Student: This site on a bacterial iron-only hydrogenase system regulator mixes acidic, basic and nonpolar side chains across helix, strand and loop. How can a nanobody cover it without stranding charges away from water?

Tutor: By giving buried polar groups partners while fitting the shape. All structures and binding effects here are computed predictions, not measurements.

Student: The target sequence is: MSQDNHYILGIHVDDRIKRASDVQQLLTDYGCNIKTRIGLHEVTGNFCAGFGLILLEMIGDADKIGELAKKLDAIEGVSIQQMVFEHP

The starting nanobody is: QVQLVESGGGSVQAGGSLRLSCAASGSTVSRLVMGWYRQAPGKQRELVAAINIYGSISYADFVKGRFTISRDNAKNTVYLQMNSLKPEDTAVYYCKAKKVNDNLTIPSPRYWGQGTQVTVSS

Modelled complex:
Amino acid sequence: MSQDNHYILGIHVDDRIKRASDVQQLLTDYGCNIKTRIGLHEVTGNFCAGFGLILLEMIGDADKIGELAKKLDAIEGVSIQQMVFEHP
Amino acid sequence: QVQLVESGGGSVQAGGSLRLSCAASGSTVSRLVMGWYRQAPGKQRELVAAINIYGSISYADFVKGRFTISRDNAKNTVYLQMNSLKPEDTAVYYCKAKKVNDNLTIPSPRYWGQGTQVTVSS
Repeated sequence: MSQDNHYILGIHVDDRIKRASDVQQLLTDYGCNIKTRIGLHEVTGNFCAGFGLILLEMIGDADKIGELAKKLDAIEGVSIQQMVFEHP
Repeated sequence: QVQLVESGGGSVQAGGSLRLSCAASGSTVSRLVMGWYRQAPGKQRELVAAINIYGSISYADFVKGRFTISRDNAKNTVYLQMNSLKPEDTAVYYCKAKKVNDNLTIPSPRYWGQGTQVTVSS
């Protein structure tokens, strides 16, 4: 029942350069729970933003997904939100 | 609500030391991501140091080993020990807390102190 849910994590990183390694390490540690990863960044004229936005489609145990989300949210300069879609 | 009160600021000669304190109420500091920021006149507020709920610590590059963040759970207080102070460290120093949110469909709440002035003269 709960394993049919679709989990999407949104990760916003205010200072990619200074905190990217902490975020990347966590994503590596939970690699088996990540089905799809999409990296986005702010697009303006000739500018690549100092912010990062990462979208993750999660797979596996909901407890593991929640654990990753909480660890990411604990990093200064990182903000995270979760979407959960139930299957009919 | 979490409330934060900074203290320990003041004037000091270059090369001197100050210890800033941030007393928290409304939550235990062991459950908060705590940080020190500073803002000099005409500049953006910038991170100085942070300590998370797992005890992991980060410092801005300009700190270069001169500052130390620490946490005293018994006093519910976070400190910033500032050594080898330079005139460029002159700023208002702010304490920040982020309460890690169990409900991840909304952003985790953030709290700021009112700031304490640090002035370093040459």

Tutor: Numbering runs sequentially along each chain, without an antibody scheme. Each round is compared with the parent sequence, the best so far. The starting design has no reliable pose, so its contacts are unknown.

Student: Take P to S at position 107, in the binder's CDR3. Is this variant a weaker or stronger partner?

Tutor: Apparently neither, by prediction. Serine should loosen the backbone, but the pose stays unresolved, and the parent sequence stands.

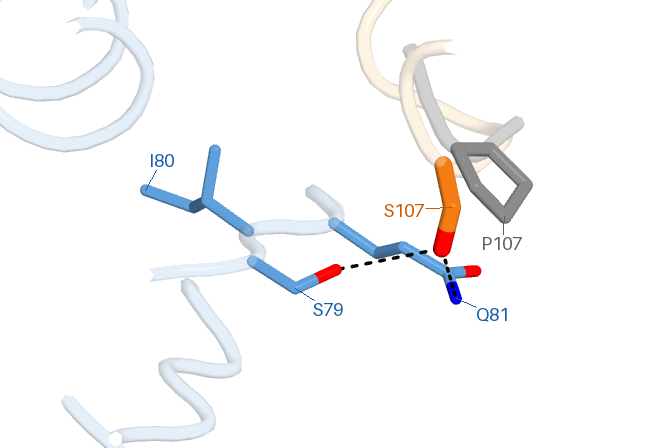
P to S at position 107 near target S79, I80 and Q81, with the old side chain gray, the new orange and target residues blue. In every panel, a dashed line is a polar contact in that particular model; the text goes by what most predictions agree on, which may be fewer bonds.

Student: After K to I at position 98 and T to G at position 105, both in CDR3, how well does it bind?

Tutor: Probably less well, the prediction says, so neither is kept. Without a dependable pose on either side, contacts cannot explain it.

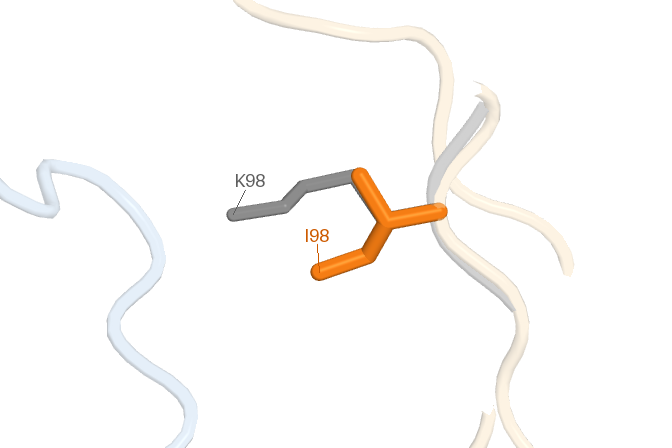
K to I at position 98, with the old binder laid onto the new pose and no target residue close enough to draw.

Student: Do V to A at position 33 in CDR1 and R to I at position 110 in CDR3 reduce affinity?

Tutor: No, predicted affinity seems steady. The placement remains uncertain, and neither carries forward.

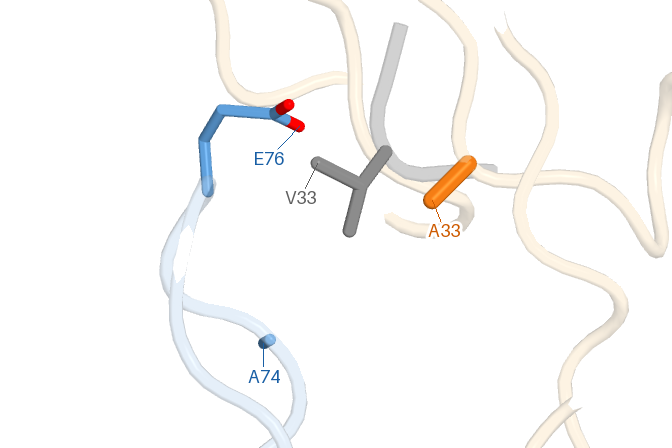
V to A at position 33, beside target A74 and E76.

Student: What do Y to E at position 54 and S to D at position 58, both in CDR2, do to the complex?

Tutor: They strengthen it in the model, and both enter the parent sequence. A credible pose emerges: binder D58 rests against target K18 and forms a salt bridge with target R19, while binder E54 grazes target A74. Acid meeting a basic loop plausibly helps, though the replacements share the credit.

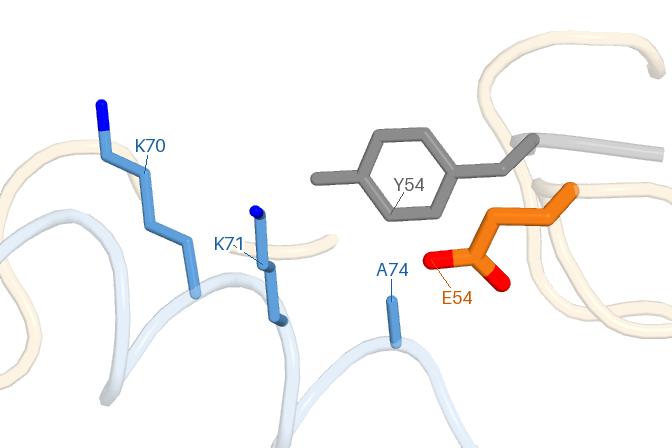
Y to E at position 54, near target K70, K71 and A74.

Student: Binder A50 in CDR2 lies against target E76, and binder S108 in CDR3 hydrogen-bonds to target D73. True or false: A to P at position 50 with S to L at position 108 would favor binding.

Tutor: False; predicted binding falls steeply, and the pair is discarded. The pose becomes unreliable. Proline may distort the backbone, and leucine cannot donate that hydrogen bond.

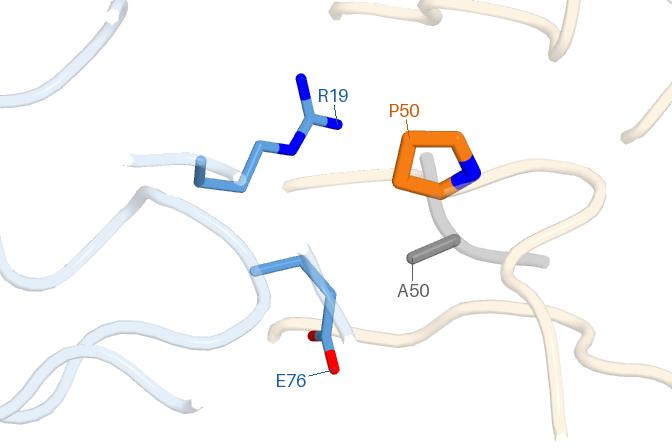
A to P at position 50, with target R19 and E76.

Student: Binder N52 in CDR2 touches target I75 and hydrogen-bonds to the backbone of target E76. Does N to H at position 52 make a weaker or stronger partner?

Tutor: Stronger, the model suggests, and it is kept. Histidine preserves those contacts, packs against target R19 and E76, and hydrogen-bonds to R19. Binder E54 gains a salt bridge to that arginine, S56 a hydrogen bond and D58 packing, although binder K98 loses its salt bridge to target D73. A polar ring probably helps organize CDR2 around the arginine.

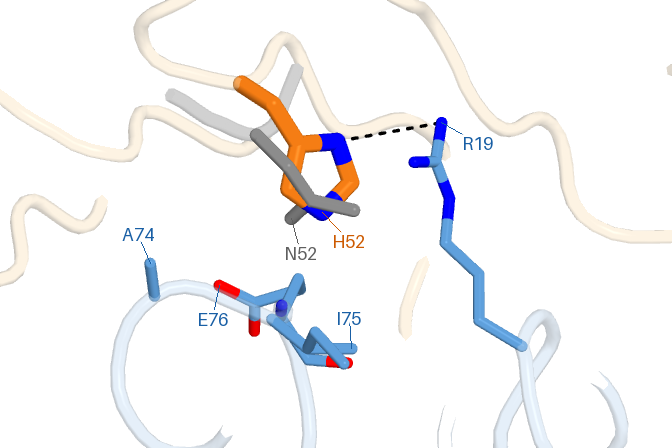
N to H at position 52, among target R19, A74, I75 and E76.

Student: Binder V33 contacts target A74 and E76, and binder V100 in CDR3 contacts target D73 and A74. How well does it bind after V to Y at position 33 and V to W at position 100?

Tutor: Probably far less well, as modelled, so both valines stay. No trustworthy pose remains; one or both rings may be too bulky.

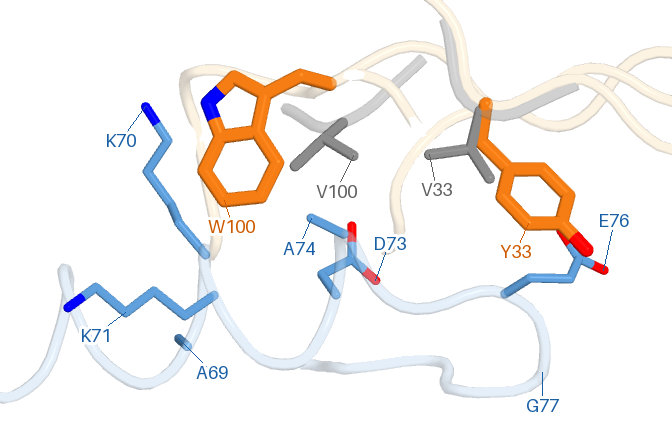
V to Y at position 33 and V to W at position 100, laid onto the earlier pose near target D73, A74 and E76.

Student: Does S to I at position 108 alone, where serine bonds to target D73, reduce affinity?

Tutor: Yes, predicted affinity drops sharply, and serine stays. The model cannot place this variant reliably. Isoleucine likely crowds the aspartate while offering it no hydrogen bond.

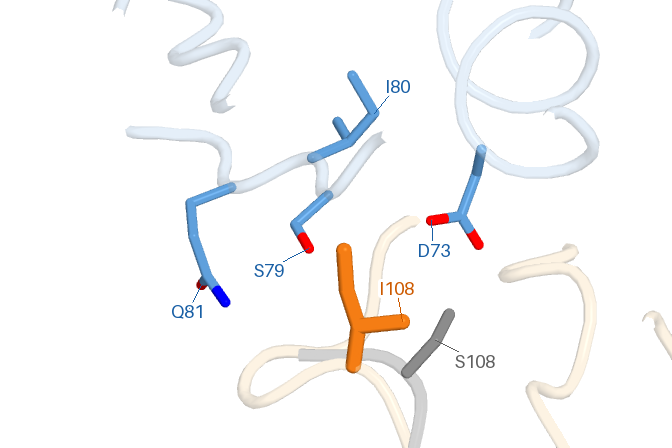
S to I at position 108, with target D73, S79, I80 and Q81.

Student: Binder K98 hydrogen-bonds to the backbone of target D73, I75 and V78. What does K to T at position 98 do to the complex?

Tutor: It greatly weakens the predicted complex and is rejected. The pose dissolves into uncertainty. Lysine's charged tip presumably sits among backbone carbonyls that threonine is too short to reach.

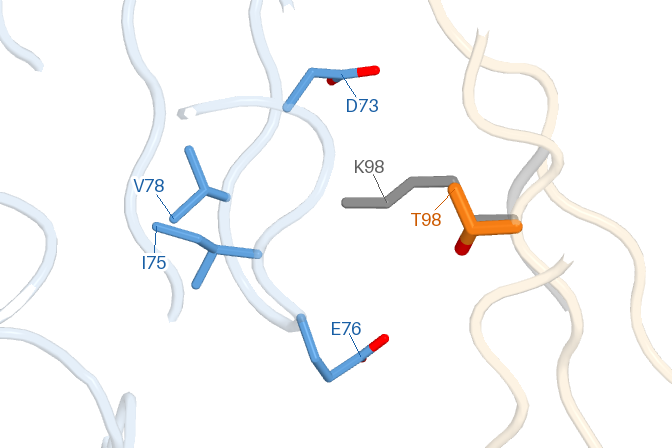
K to T at position 98, laid onto the earlier pose beside target D73, I75, E76 and V78.

Student: Binder D58 lies against target K18 and R19, pairing with the arginine's charge. True or false: D to Y at position 58 would favor binding.

Tutor: False; it is expected to disfavor binding heavily, so aspartate remains. No convincing pose survives, plausibly because a bulky neutral ring cannot supply the salt bridge.

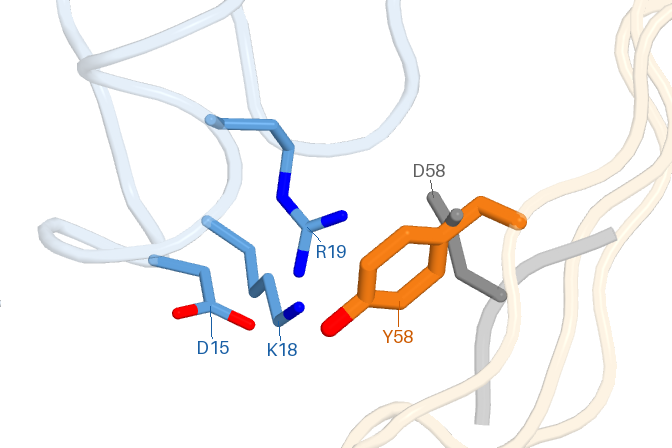
D to Y at position 58, near target D15, K18 and R19.

Student: Binder H52 engages target R19, I75 and E76, while binder T105 only brushes target Q81 and Q82. Do H to S at position 52 and T to S at position 105 give a weaker or stronger partner?

Tutor: Much weaker, by prediction, and neither is retained. The placement turns doubtful. Losing the ring seems the likelier cause, but the effects are not separated.

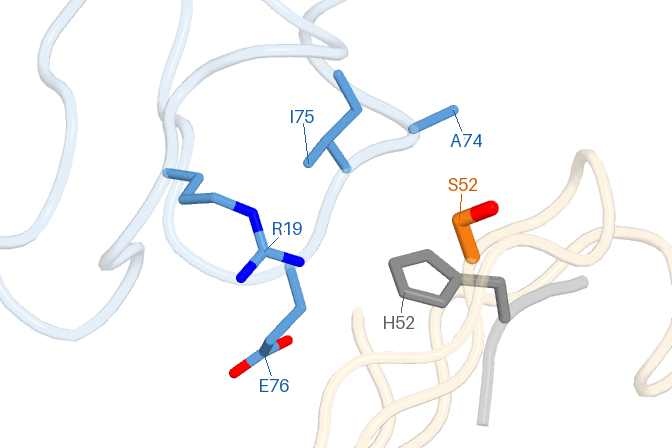
H to S at position 52, with target R19, A74, I75 and E76.

Student: After A to M at position 50, where alanine touches target E76, how well does it bind?

Tutor: Probably about as well, in the model, so alanine stays. Methionine touches that glutamate too, but binder V33 and H52 stop packing against it. The flexible chain may merely trade one contact for others.

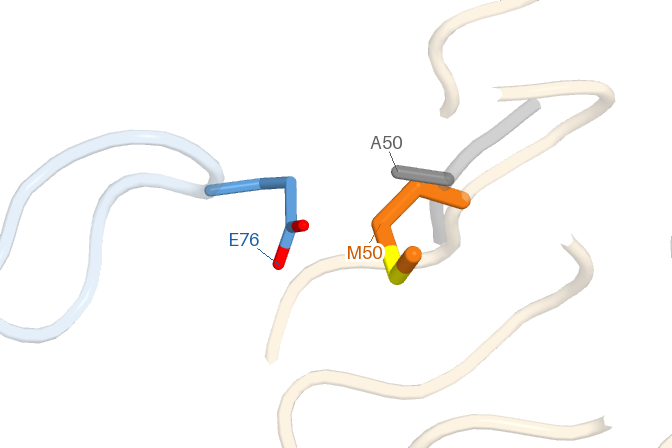
A to M at position 50, beside target E76.

Student: Do D to K at position 58, by target K18 and R19, and T to N at position 105, which skims target Q81 and Q82, reduce affinity?

Tutor: Yes, computed affinity falls a long way, and both are dropped. There is no secure pose. Lysine would likely repel the basic loop, though asparagine may contribute.

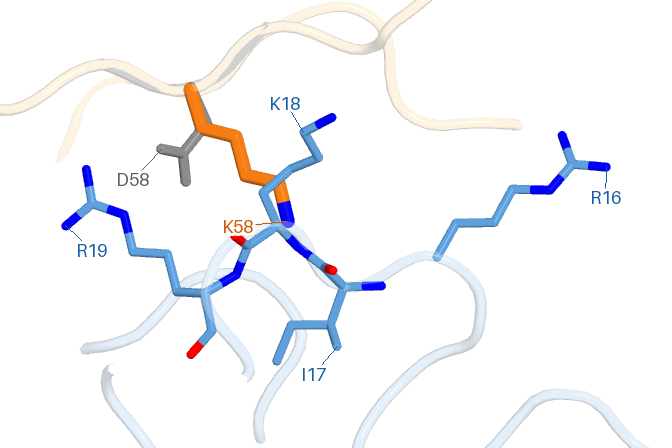
D to K at position 58, laid onto the earlier pose near target R16, I17, K18 and R19.

Student: Binder S56 hydrogen-bonds to target R19, and binder S108 to target D73. What do S to G at position 56 and S to D at position 108 do to the complex?

Tutor: They weaken it severely in the prediction, so both serines stay. The pose is no longer credible. Glycine lacks the hydroxyl, and aspartate would face another acid; either could be responsible.

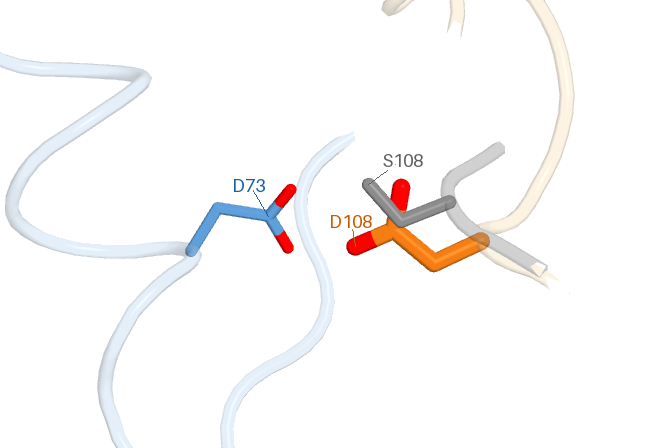
S to D at position 108, beside target D73.

Student: Binder N101 in CDR3 lightly touches target K70 and D73, and binder S108 bonds to that aspartate. True or false: N to Y at position 101 with S to Y at position 108 would favor binding.

Tutor: False; modelled binding is far poorer, and the parent sequence stands. The fit becomes uncertain. Tyrosine's hydroxyl probably sits too far out to stand in for serine's, though position 101 could also matter.

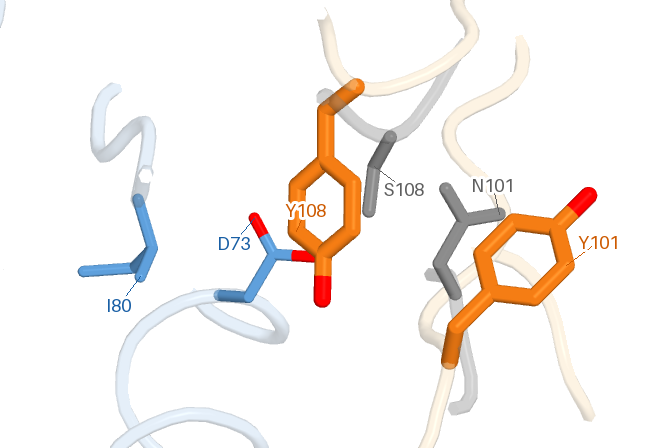
N to Y at position 101 and S to Y at position 108, with target D73 and I80.

Student: Binder V33 meets target A74 and E76, and binder H52 spans target R19, I75 and E76. Do V to S at position 33 and H to T at position 52 give a weaker or stronger partner?

Tutor: Far weaker, it appears from the model, so neither is adopted. No firm pose is found, perhaps because the smaller side chains leave gaps around the glutamate.

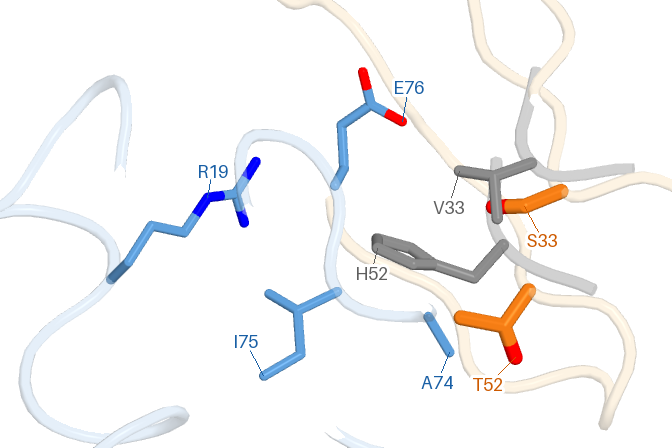
V to S at position 33 and H to T at position 52, near target R19, A74, I75 and E76.

Student: Binder V100 sits against target D73 and A74, and binder P107 against target Q81. After V to I at position 100 and P to R at position 107, how well does it bind?

Tutor: Probably better, by prediction, and both join the parent sequence. Isoleucine keeps valine's contacts, and arginine hydrogen-bonds to target S79. Binder R110 gains a hydrogen bond to the backbone of target V78, while binder H52 loses its packing on target E76. A snugger fit or the new polar links could explain the gain.

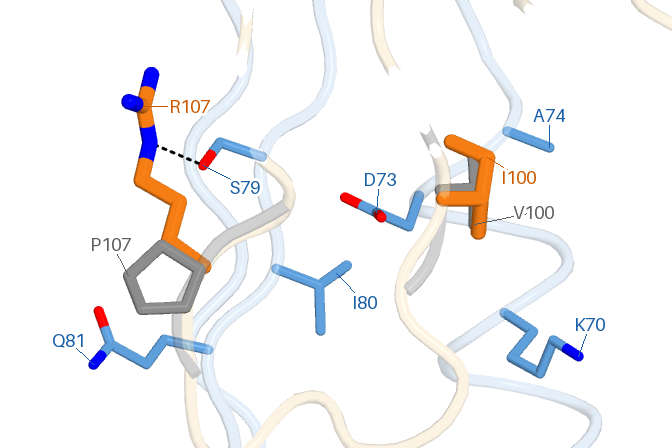
V to I at position 100 and P to R at position 107, with target K70, D73, A74, S79, I80 and Q81.

Student: Binder H52 touches target R19 and I75 and bonds to R19 and the E76 backbone; binder R107 bonds to target S79. Do H to T at position 52 and R to S at position 107 reduce affinity?

Tutor: Yes, predicted affinity decreases greatly, and both are set aside. The pose loses its definition. Shorter side chains probably miss those partners, though neither replacement is isolated.

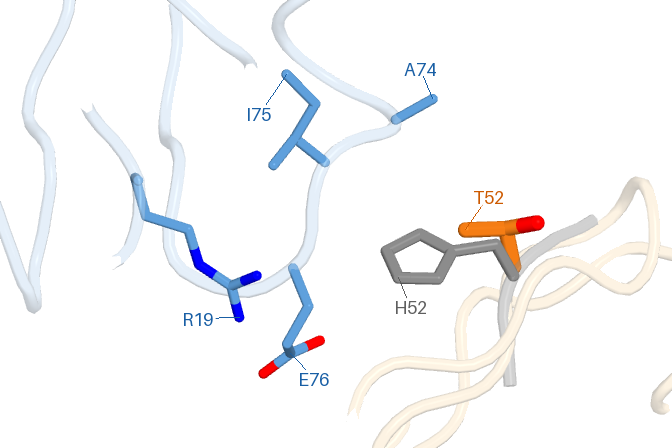
H to T at position 52, beside target R19, A74, I75 and E76.

Student: Which design is best overall?

Tutor: The one carrying H52, E54, D58, I100 and R107. It is predicted to bind far better than the start, with moderate confidence in its interface: QVQLVESGGGSVQAGGSLRLSCAASGSTVSRLVMGWYRQAPGKQRELVAAIHIEGSIDYADFVKGRFTISRDNAKNTVYLQMNSLKPEDTAVYYCKAKKINDNLTIRSPRYWGQGTQVTVSS

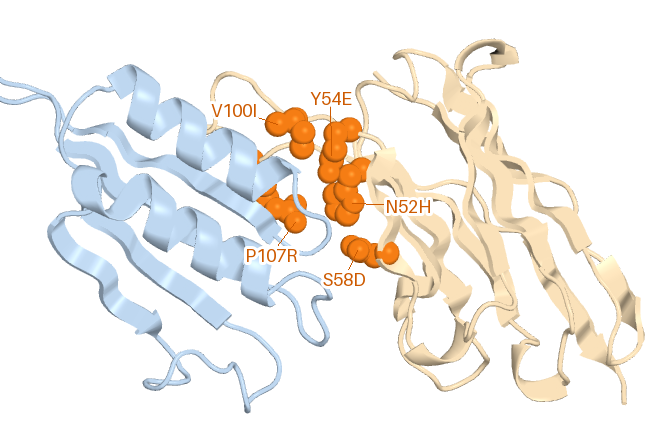
The final complex, with the target pale blue, the binder pale orange and side chains that differ from the start as orange spheres.

Student: What does this target want from a binder?

Tutor: The predictions favor acidic and polar groups around target K18 and R19: an acid at binder position 58, histidine's ring at 52 and a hydroxyl at 56. In CDR3 they favor lysine at 98 reaching the target backbone, a small hydrogen-bond donor at 108 facing target D73, and, as a pair, isoleucine at 100 and arginine at 107.

Other modelled supports are never varied. Binder E46, D61, K96 and D102 form salt bridges with target R16, K18, E76 and K70 respectively, and binder L104 packs against target A69, K70, D73 and I80.

The predictions disfavor tyrosine at binder position 58, threonine at 98 and isoleucine at 108. From paired replacements, they also caution against positive charge at 58, small residues at 52, bulk or acid at 108, proline at 50, and large rings at 33 and 100.